A glutamine on a loop of Oxiana weak toxin, from Naja, sits at the heart of this site, ringed by the CDR2 of a nanobody. Nearby, a phenylalanine and two leucines offer a greasy surface, while charged side chains face CDR3.

Toxin target: LTCLICPEKYCNKVHTCRNGEKICFKKFDQRKLLGKRYIRGCAATCPEAKPREIVECCSTDKCNH

Starting nanobody: EVQLVESGGGLVQPGGSLRLSCAASGRTSGILVMGWFRQAPGKGRELVASILTINGVTYYPDSVEGRFTISRDNAKRMVYLQMNSLRAEDTAVYYCAALVRLRNGREEMYWGQGTQVTVSS

Folding the sequences together gives this model.
Amino acid sequence: LTCLICPEKYCNKVHTCRNGEKICFKKFDQRKLLGKRYIRGCAATCPEAKPREIVECCSTDKCNH
Amino acid sequence: EVQLVESGGGLVQPGGSLRLSCAASGRTSGILVMGWFRQAPGKGRELVASILTINGVTYYPDSVEGRFTISRDNAKRMVYLQMNSLRAEDTAVYYCAALVRLRNGREEMYWGQGTQVTVSS
């Protein structure tokens, strides 16, 4: 599984996930709607969202655009 | 595919109040965040309020905290910005904005045309 890792809106940097990491995630914070608003990566399970965060999860290569 | 139209801007004296409105239309079911930004001449756009659609949690930067309030009327697809205790430094074009989840899984920011707020004695 490969996931995108950039903080920017458009992302072309990838990371090969480790064993046990089955998903890609993307999360952002409503305080950072412009610029580098994302945290992207690999995870074993979908990360929990904090109250001001939105977290999206998916399981195919580079799906966390 | 989301259209945003602001209204309610104008000229006001320092210490006054204005209420801005933003009407949303089009594919509004994908909206994740609604917000208000402002841009003074020669400066970048600055977030002044936002609200998450999923849980209603709001955010304000320190510069407007306690003076500005964002609210939603889901039935009318409206977002409002109540601005109180206005100061000269609040003078700017105010933009309604929405972060929208598209069908392809990407998010895009949509912007209204802007409404001018001028605070002057």

Every structure and binding outcome here is computed, and none is measured. Numbering runs sequentially along each chain, with no antibody scheme. Edits are always to the nanobody, and each variant is built on and compared with the incumbent, the best design so far.

## Variant 1

For I51G/Y59W/L99V, the predicted affinity call is down. In the incumbent, I51 in CDR2 only grazes toxin Q30, Y59 lies against toxin Q30 and R31, and L99 in CDR3 covers toxin F28. The variant has no reliable pose, so a looser backbone, a bulkier ring and a shorter side chain all remain suspects.

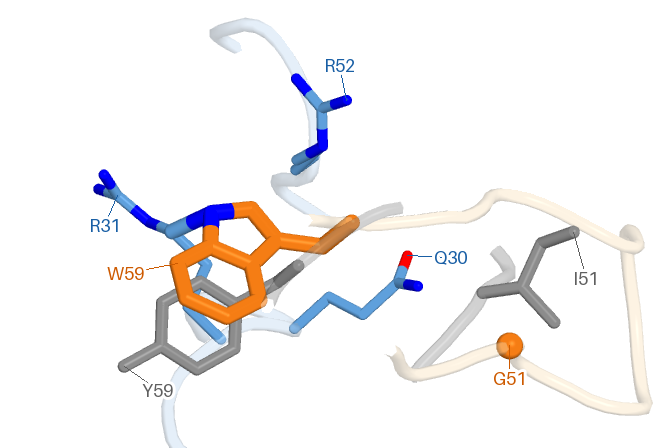
Y59W and I51G near toxin Q30, R31 and R52, with old side chains gray, new ones orange and toxin residues blue. These views use one predicted model apiece and draw its polar contacts as dashes; some don't hold up in repeat predictions, and the text doesn't count them.

## Variant 2

With L32V/S50G/I51L, binding drops, per the model, and the complex is unresolved. Valine shortens the CDR1 side chain resting on toxin F28, and glycine removes a hydroxyl from the hydrogen bonding between S50 and toxin Q30. Neither effect can be separated from I51L.

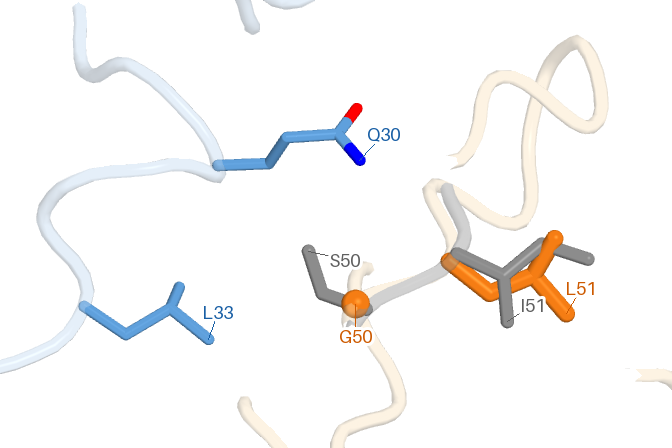
S50G and I51L, laid onto the earlier pose, beside toxin Q30 and L33.

## Variant 3

In the presence of N55W, predicted binding appears diminished. N55 in CDR2 hydrogen-bonds to the backbone of toxin P51. No dependable pose emerges with tryptophan, but a large indole is plausibly a poor substitute for a small amide so close to the main chain.

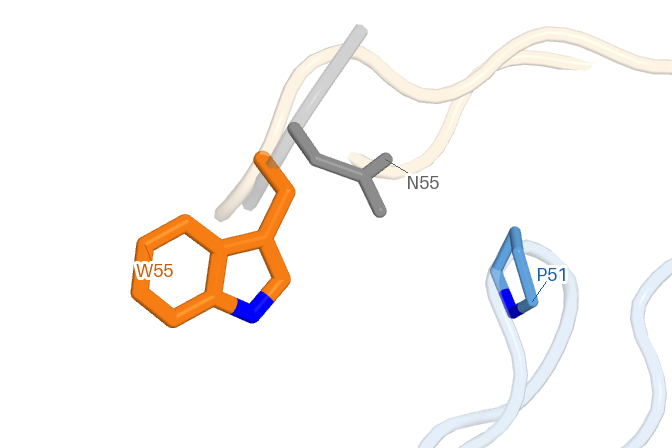
N55W beside toxin P51.

## Variant 4

The computed call on L52V is down. L52 in CDR2 nestles among toxin Q30, R52 and I54. The variant's placement is uncertain; my inference is that valine, a carbon smaller, underfills that space.

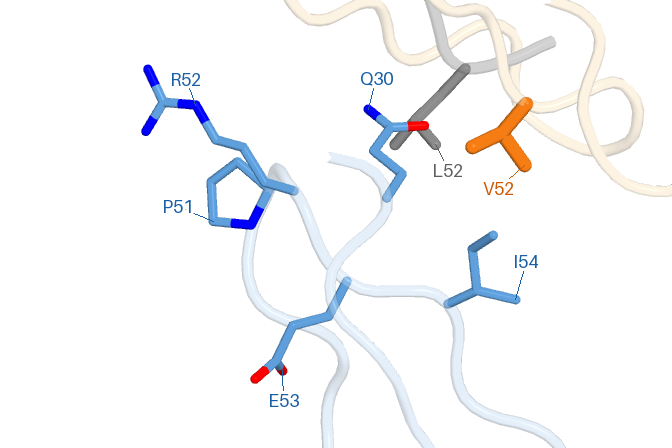
L52V among toxin Q30, P51, R52, E53 and I54.

## Variant 5

On trying V57P/L99P, modelled binding falls, with no trustworthy pose. V57 in CDR2 touches toxin P51 and hydrogen-bonds through its backbone to toxin Q30, while L99 meets toxin F28. Proline lacks an amide hydrogen and restricts the backbone, which could disturb either loop.

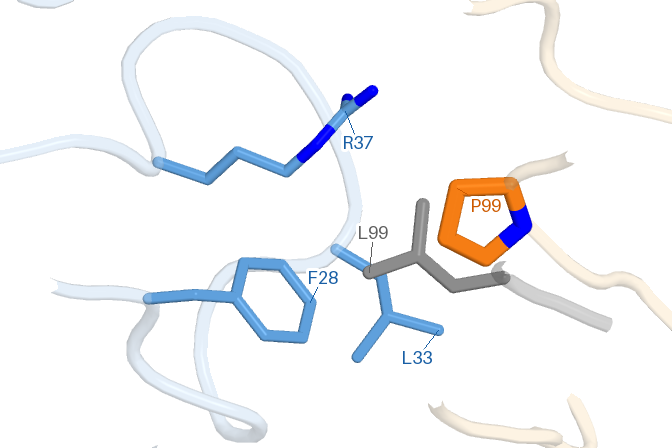
L99P near toxin F28, L33 and R37.

## Variant 6

With R101I/E107L present, predicted binding looks weaker. In CDR3, R101 pairs with toxin E56, and E107 pairs with toxin K26 and hydrogen-bonds to toxin Y38. Aliphatic side chains can do none of this, though the model offers no firm pose and neither edit is isolated.

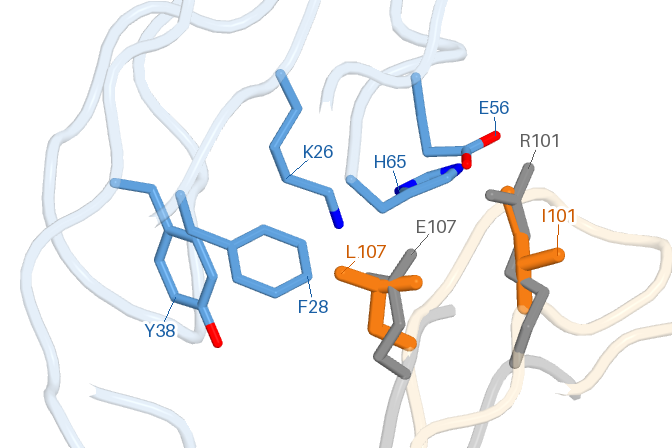
E107L and R101I near toxin K26, F28, Y38, E56 and H65.

## Variant 7

For V33I/I51L/M109V, predicted affinity is down. V33 in CDR1 sits against toxin F28 and L33, whereas I51 and CDR3's M109 hardly reach the target. These mild hydrophobic swaps leave no convincing pose, and the contacts do not say why.

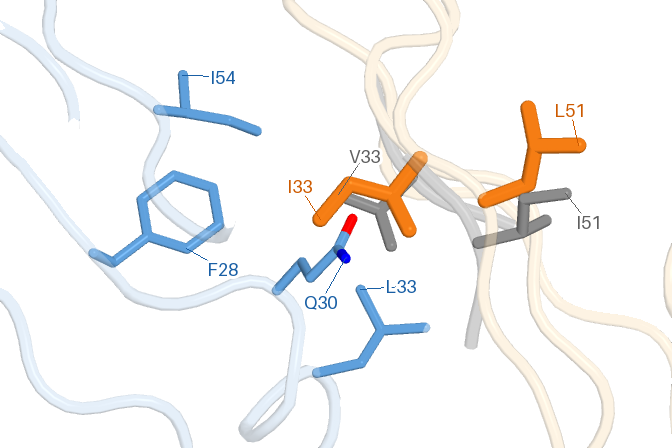
V33I and I51L near toxin F28, Q30, L33 and I54.

## Variant 8

With L52V/Y59W, binding drops in the model, again without a settled pose. Both original residues flank toxin Q30. L52V already fares worse alone, so all we learn is that tryptophan at 59 does not rescue it.

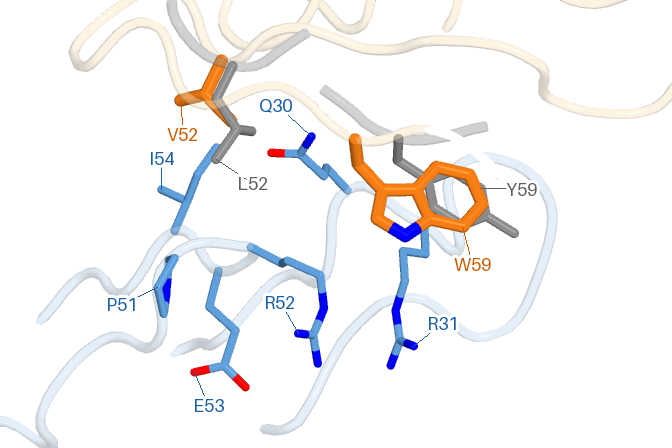
L52V and Y59W around toxin Q30, R31, R52 and I54.

## Variant 9

In the presence of S50P/L99A/R101T, computed binding appears reduced. The edits take away the hydroxyl facing toxin Q30, most of the side chain on toxin F28, and the charge paired with toxin E56. With the pose unresolved, I cannot apportion the loss.

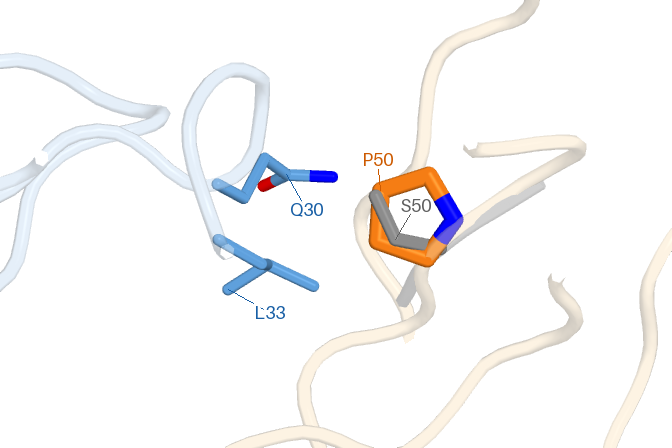
S50P, laid onto the earlier pose, beside toxin Q30 and L33.

## Variant 10

The predicted call on V33T is down. Threonine keeps valine's shape but presents a hydroxyl to toxin F28 and L33. There is no secure pose to inspect, but burying a polar group against that greasy pair is a likely cost.

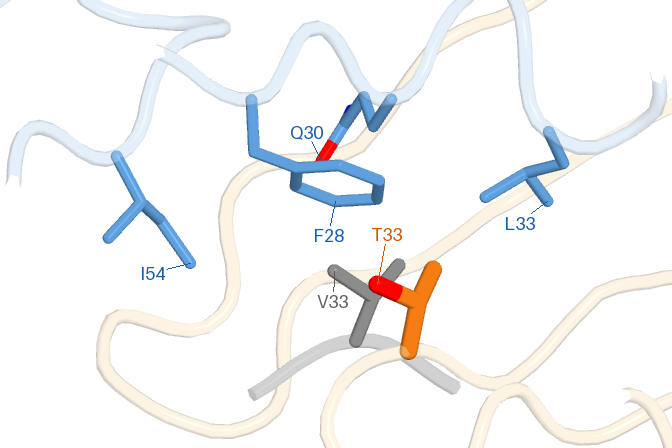
V33T near toxin F28, Q30, L33 and I54.

## Variant 11

On trying L52I/E108T, binding holds steady, per the model. I52 keeps leucine's contacts with toxin Q30, R52 and I54, consistent with side-chain volume mattering here. In CDR3, T108 hydrogen-bonds to toxin K9 where glutamate made a salt bridge, and S50 loses its bond to the backbone of toxin Q30. Neither edit is kept.

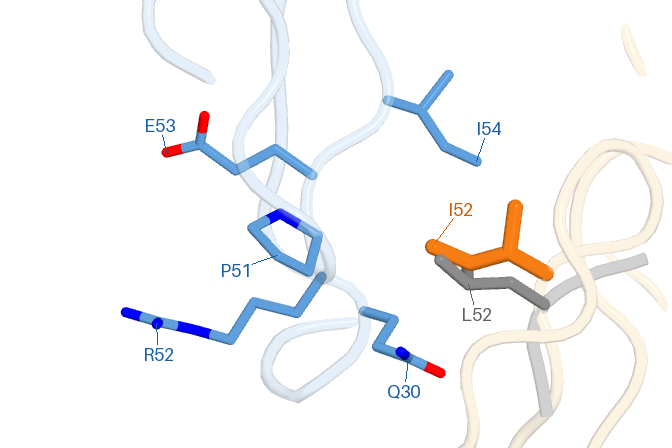
L52I among toxin Q30, P51, R52, E53 and I54.

## Variant 12

With T58Q present, predicted binding appears unaffected. Both side chains at this CDR2 position merely brush toxin Q30, so there seems little to gain or lose. The starting design remains the incumbent.

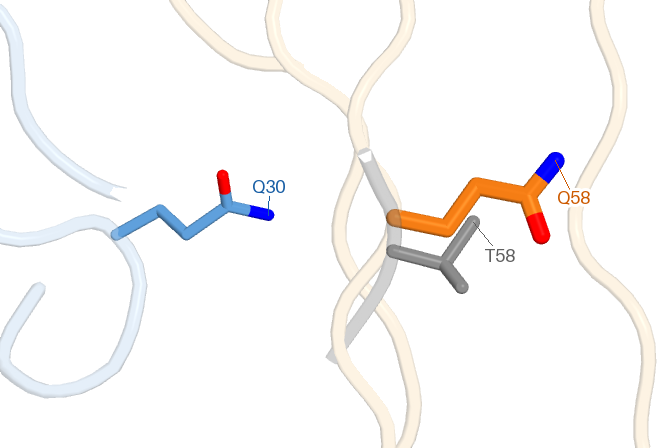
T58Q beside toxin Q30.

## Variant 13

For S50V/R106G, the computed call is down, with no credible pose. Valine puts a branched, nonpolar group where serine bonds to toxin Q30. R106 only skims toxin Y10 and H65, but glycine could loosen CDR3, so either edit may be responsible.

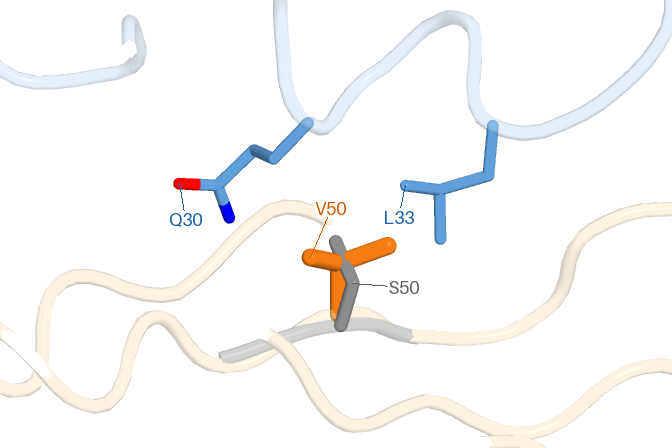
S50V, laid onto the earlier pose, beside toxin Q30 and L33.

## Variant 14

With E107H, binding rises sharply, per the model. Glutamate's salt bridge to toxin K26 goes, but the histidine ring packs against toxin K26, F28 and Y38 and hydrogen-bonds to both Y38 and E56. The nanobody's G105 backbone also gains a bond to toxin K26.

I infer that this niche suits a ring that can both pack and hydrogen-bond, and that removing an acid near toxin E56 helps. Leucine, tried earlier alongside R101I, offers only the packing. E107H becomes the incumbent.

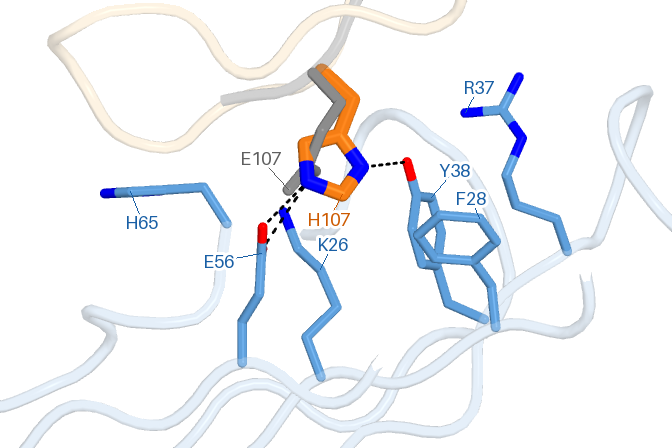
E107H among toxin K26, F28, R37, Y38, E56 and H65.

## Variant 15

In the presence of I54R/M109D, predicted binding appears enhanced. The nanobody's I54 in CDR2 has no steady contact, whereas arginine reaches the backbone of toxin K50 and E53 with hydrogen bonds and lies against toxin I54. D109 trades methionine's packing on toxin L33 for salt bridges with toxin K9 and R37, and framework L47 now touches toxin L33. Both edits find complementary partners, and they go forward together with the credit undivided.

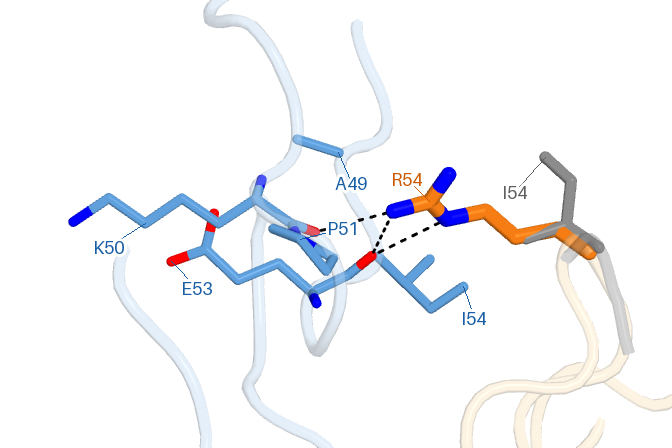
I54R near toxin A49, K50, P51, E53 and I54.

## Variant 16

The predicted call on D109Q is down. Glutamine rests on toxin L34 and gives up the salt bridges to toxin K9 and R37. The nanobody's L32 and V33 also come off toxin F28, while its V57 and L99 pick up toxin P51 and L34. This single edit suggests that the negative charge earns its place, and D109 stays.

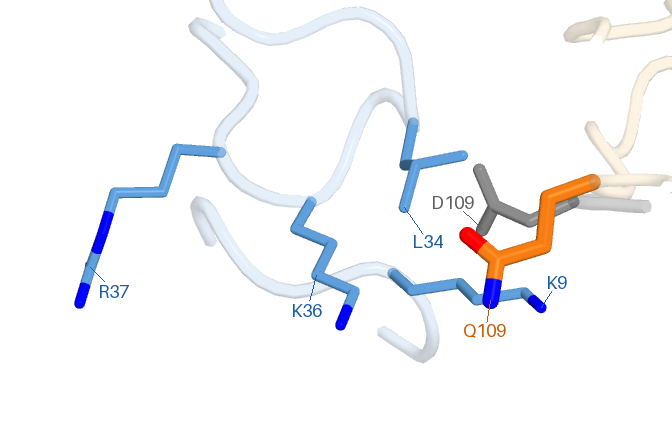
D109Q near toxin K9, L34, K36 and R37.

## Variant 17

On trying V33L/S50P/T58R, modelled binding rises. Leucine at 33 stays hydrophobic, keeping toxin L33 and exchanging toxin F28 for Q30. P50 packs against toxin Q30 in place of serine's hydrogen bonds, and R58 remains marginal. Elsewhere, the nanobody's V57, L99 and H107 gain packing on toxin P51, R37 and E56 respectively, while its L32, L47 and W111 each shed a hydrophobic contact.

Serine's bonds are evidently dispensable in this background, although S50P was part of a weaker variant with L99A/R101T. Repacking around toxin Q30 may explain the gain, but no edit is isolated. All three enter the incumbent.

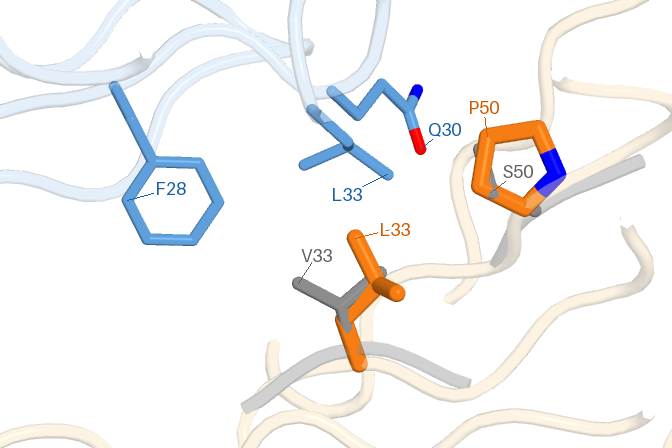
V33L and S50P near toxin F28, Q30 and L33.

## Variant 18

With P50S/R54Y/D109M present, predicted binding appears greatly diminished. S50 recovers hydrogen bonds to toxin Q30. Y54 keeps toxin I54 and the backbone bond to E53 but loses that to K50, and M109 forfeits the salt bridge to toxin R37. The nanobody's L99 and H107 lose packing on toxin R37 and E56, while its L32, L47 and W111 gain hydrophobic contacts. Losing the acid fits the D109Q result, though the other edits may share in the drop.

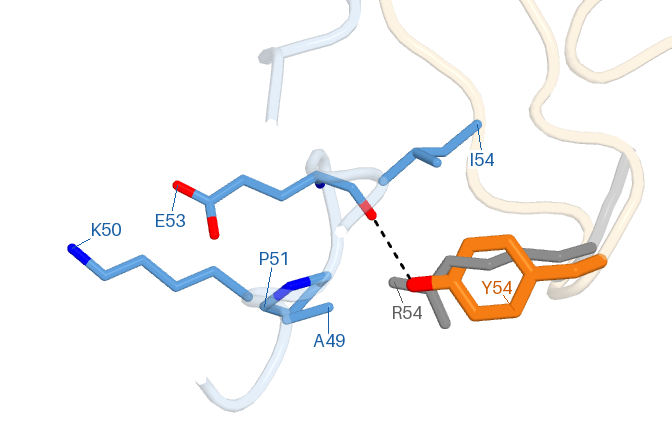
R54Y near toxin A49, K50, P51, E53 and I54.

## What the toxin asks of a binder

The best design carries V33L/S50P/I54R/T58R/E107H/M109D. It has a confidently modelled interface and is predicted to bind far better than the start.

Final nanobody: EVQLVESGGGLVQPGGSLRLSCAASGRTSGILLMGWFRQAPGKGRELVAPILTRNGVRYYPDSVEGRFTISRDNAKRMVYLQMNSLRAEDTAVYYCAALVRLRNGRHEDYWGQGTQVTVSS

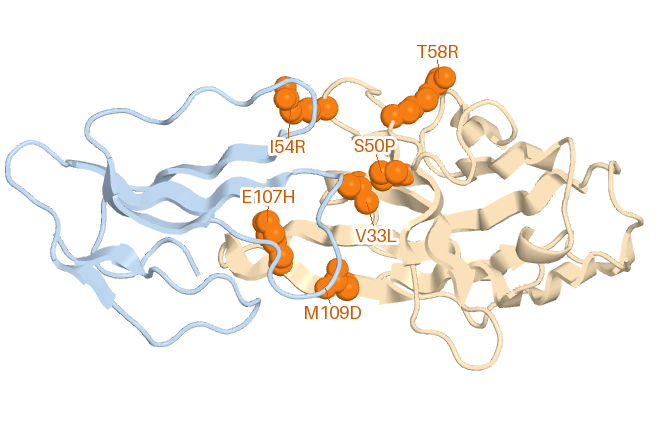
The final complex, with the toxin pale blue, the nanobody pale orange and side chains that differ from the start as orange spheres.

Most clearly, the predictions favor histidine at nanobody 107, packing and hydrogen-bonding among toxin K26, F28, Y38 and E56. They also favor an acid at 109, facing toxin R37. The best design retains R101 opposite toxin E56 and E108 opposite toxin K9, though neither is tested alone.

Around toxin Q30, the predictions favor close packing: a leucine-sized residue at nanobody 52, with L33, P50 and Y59 alongside and V57 supplying a backbone bond. The toxin backbone from K50 to E53 takes hydrogen bonds from the nanobody's N55 and R54. Toxin F28, L33 and L34 are met by hydrophobic side chains, including the nanobody's L99 and framework F37. Support for L33, P50 and R54 comes only from combined edits, and position 58 contributes little direct contact.

The single edits argue against shrinking nanobody 52 to valine, putting a hydroxyl at 33, crowding 55 with tryptophan or neutralizing 109.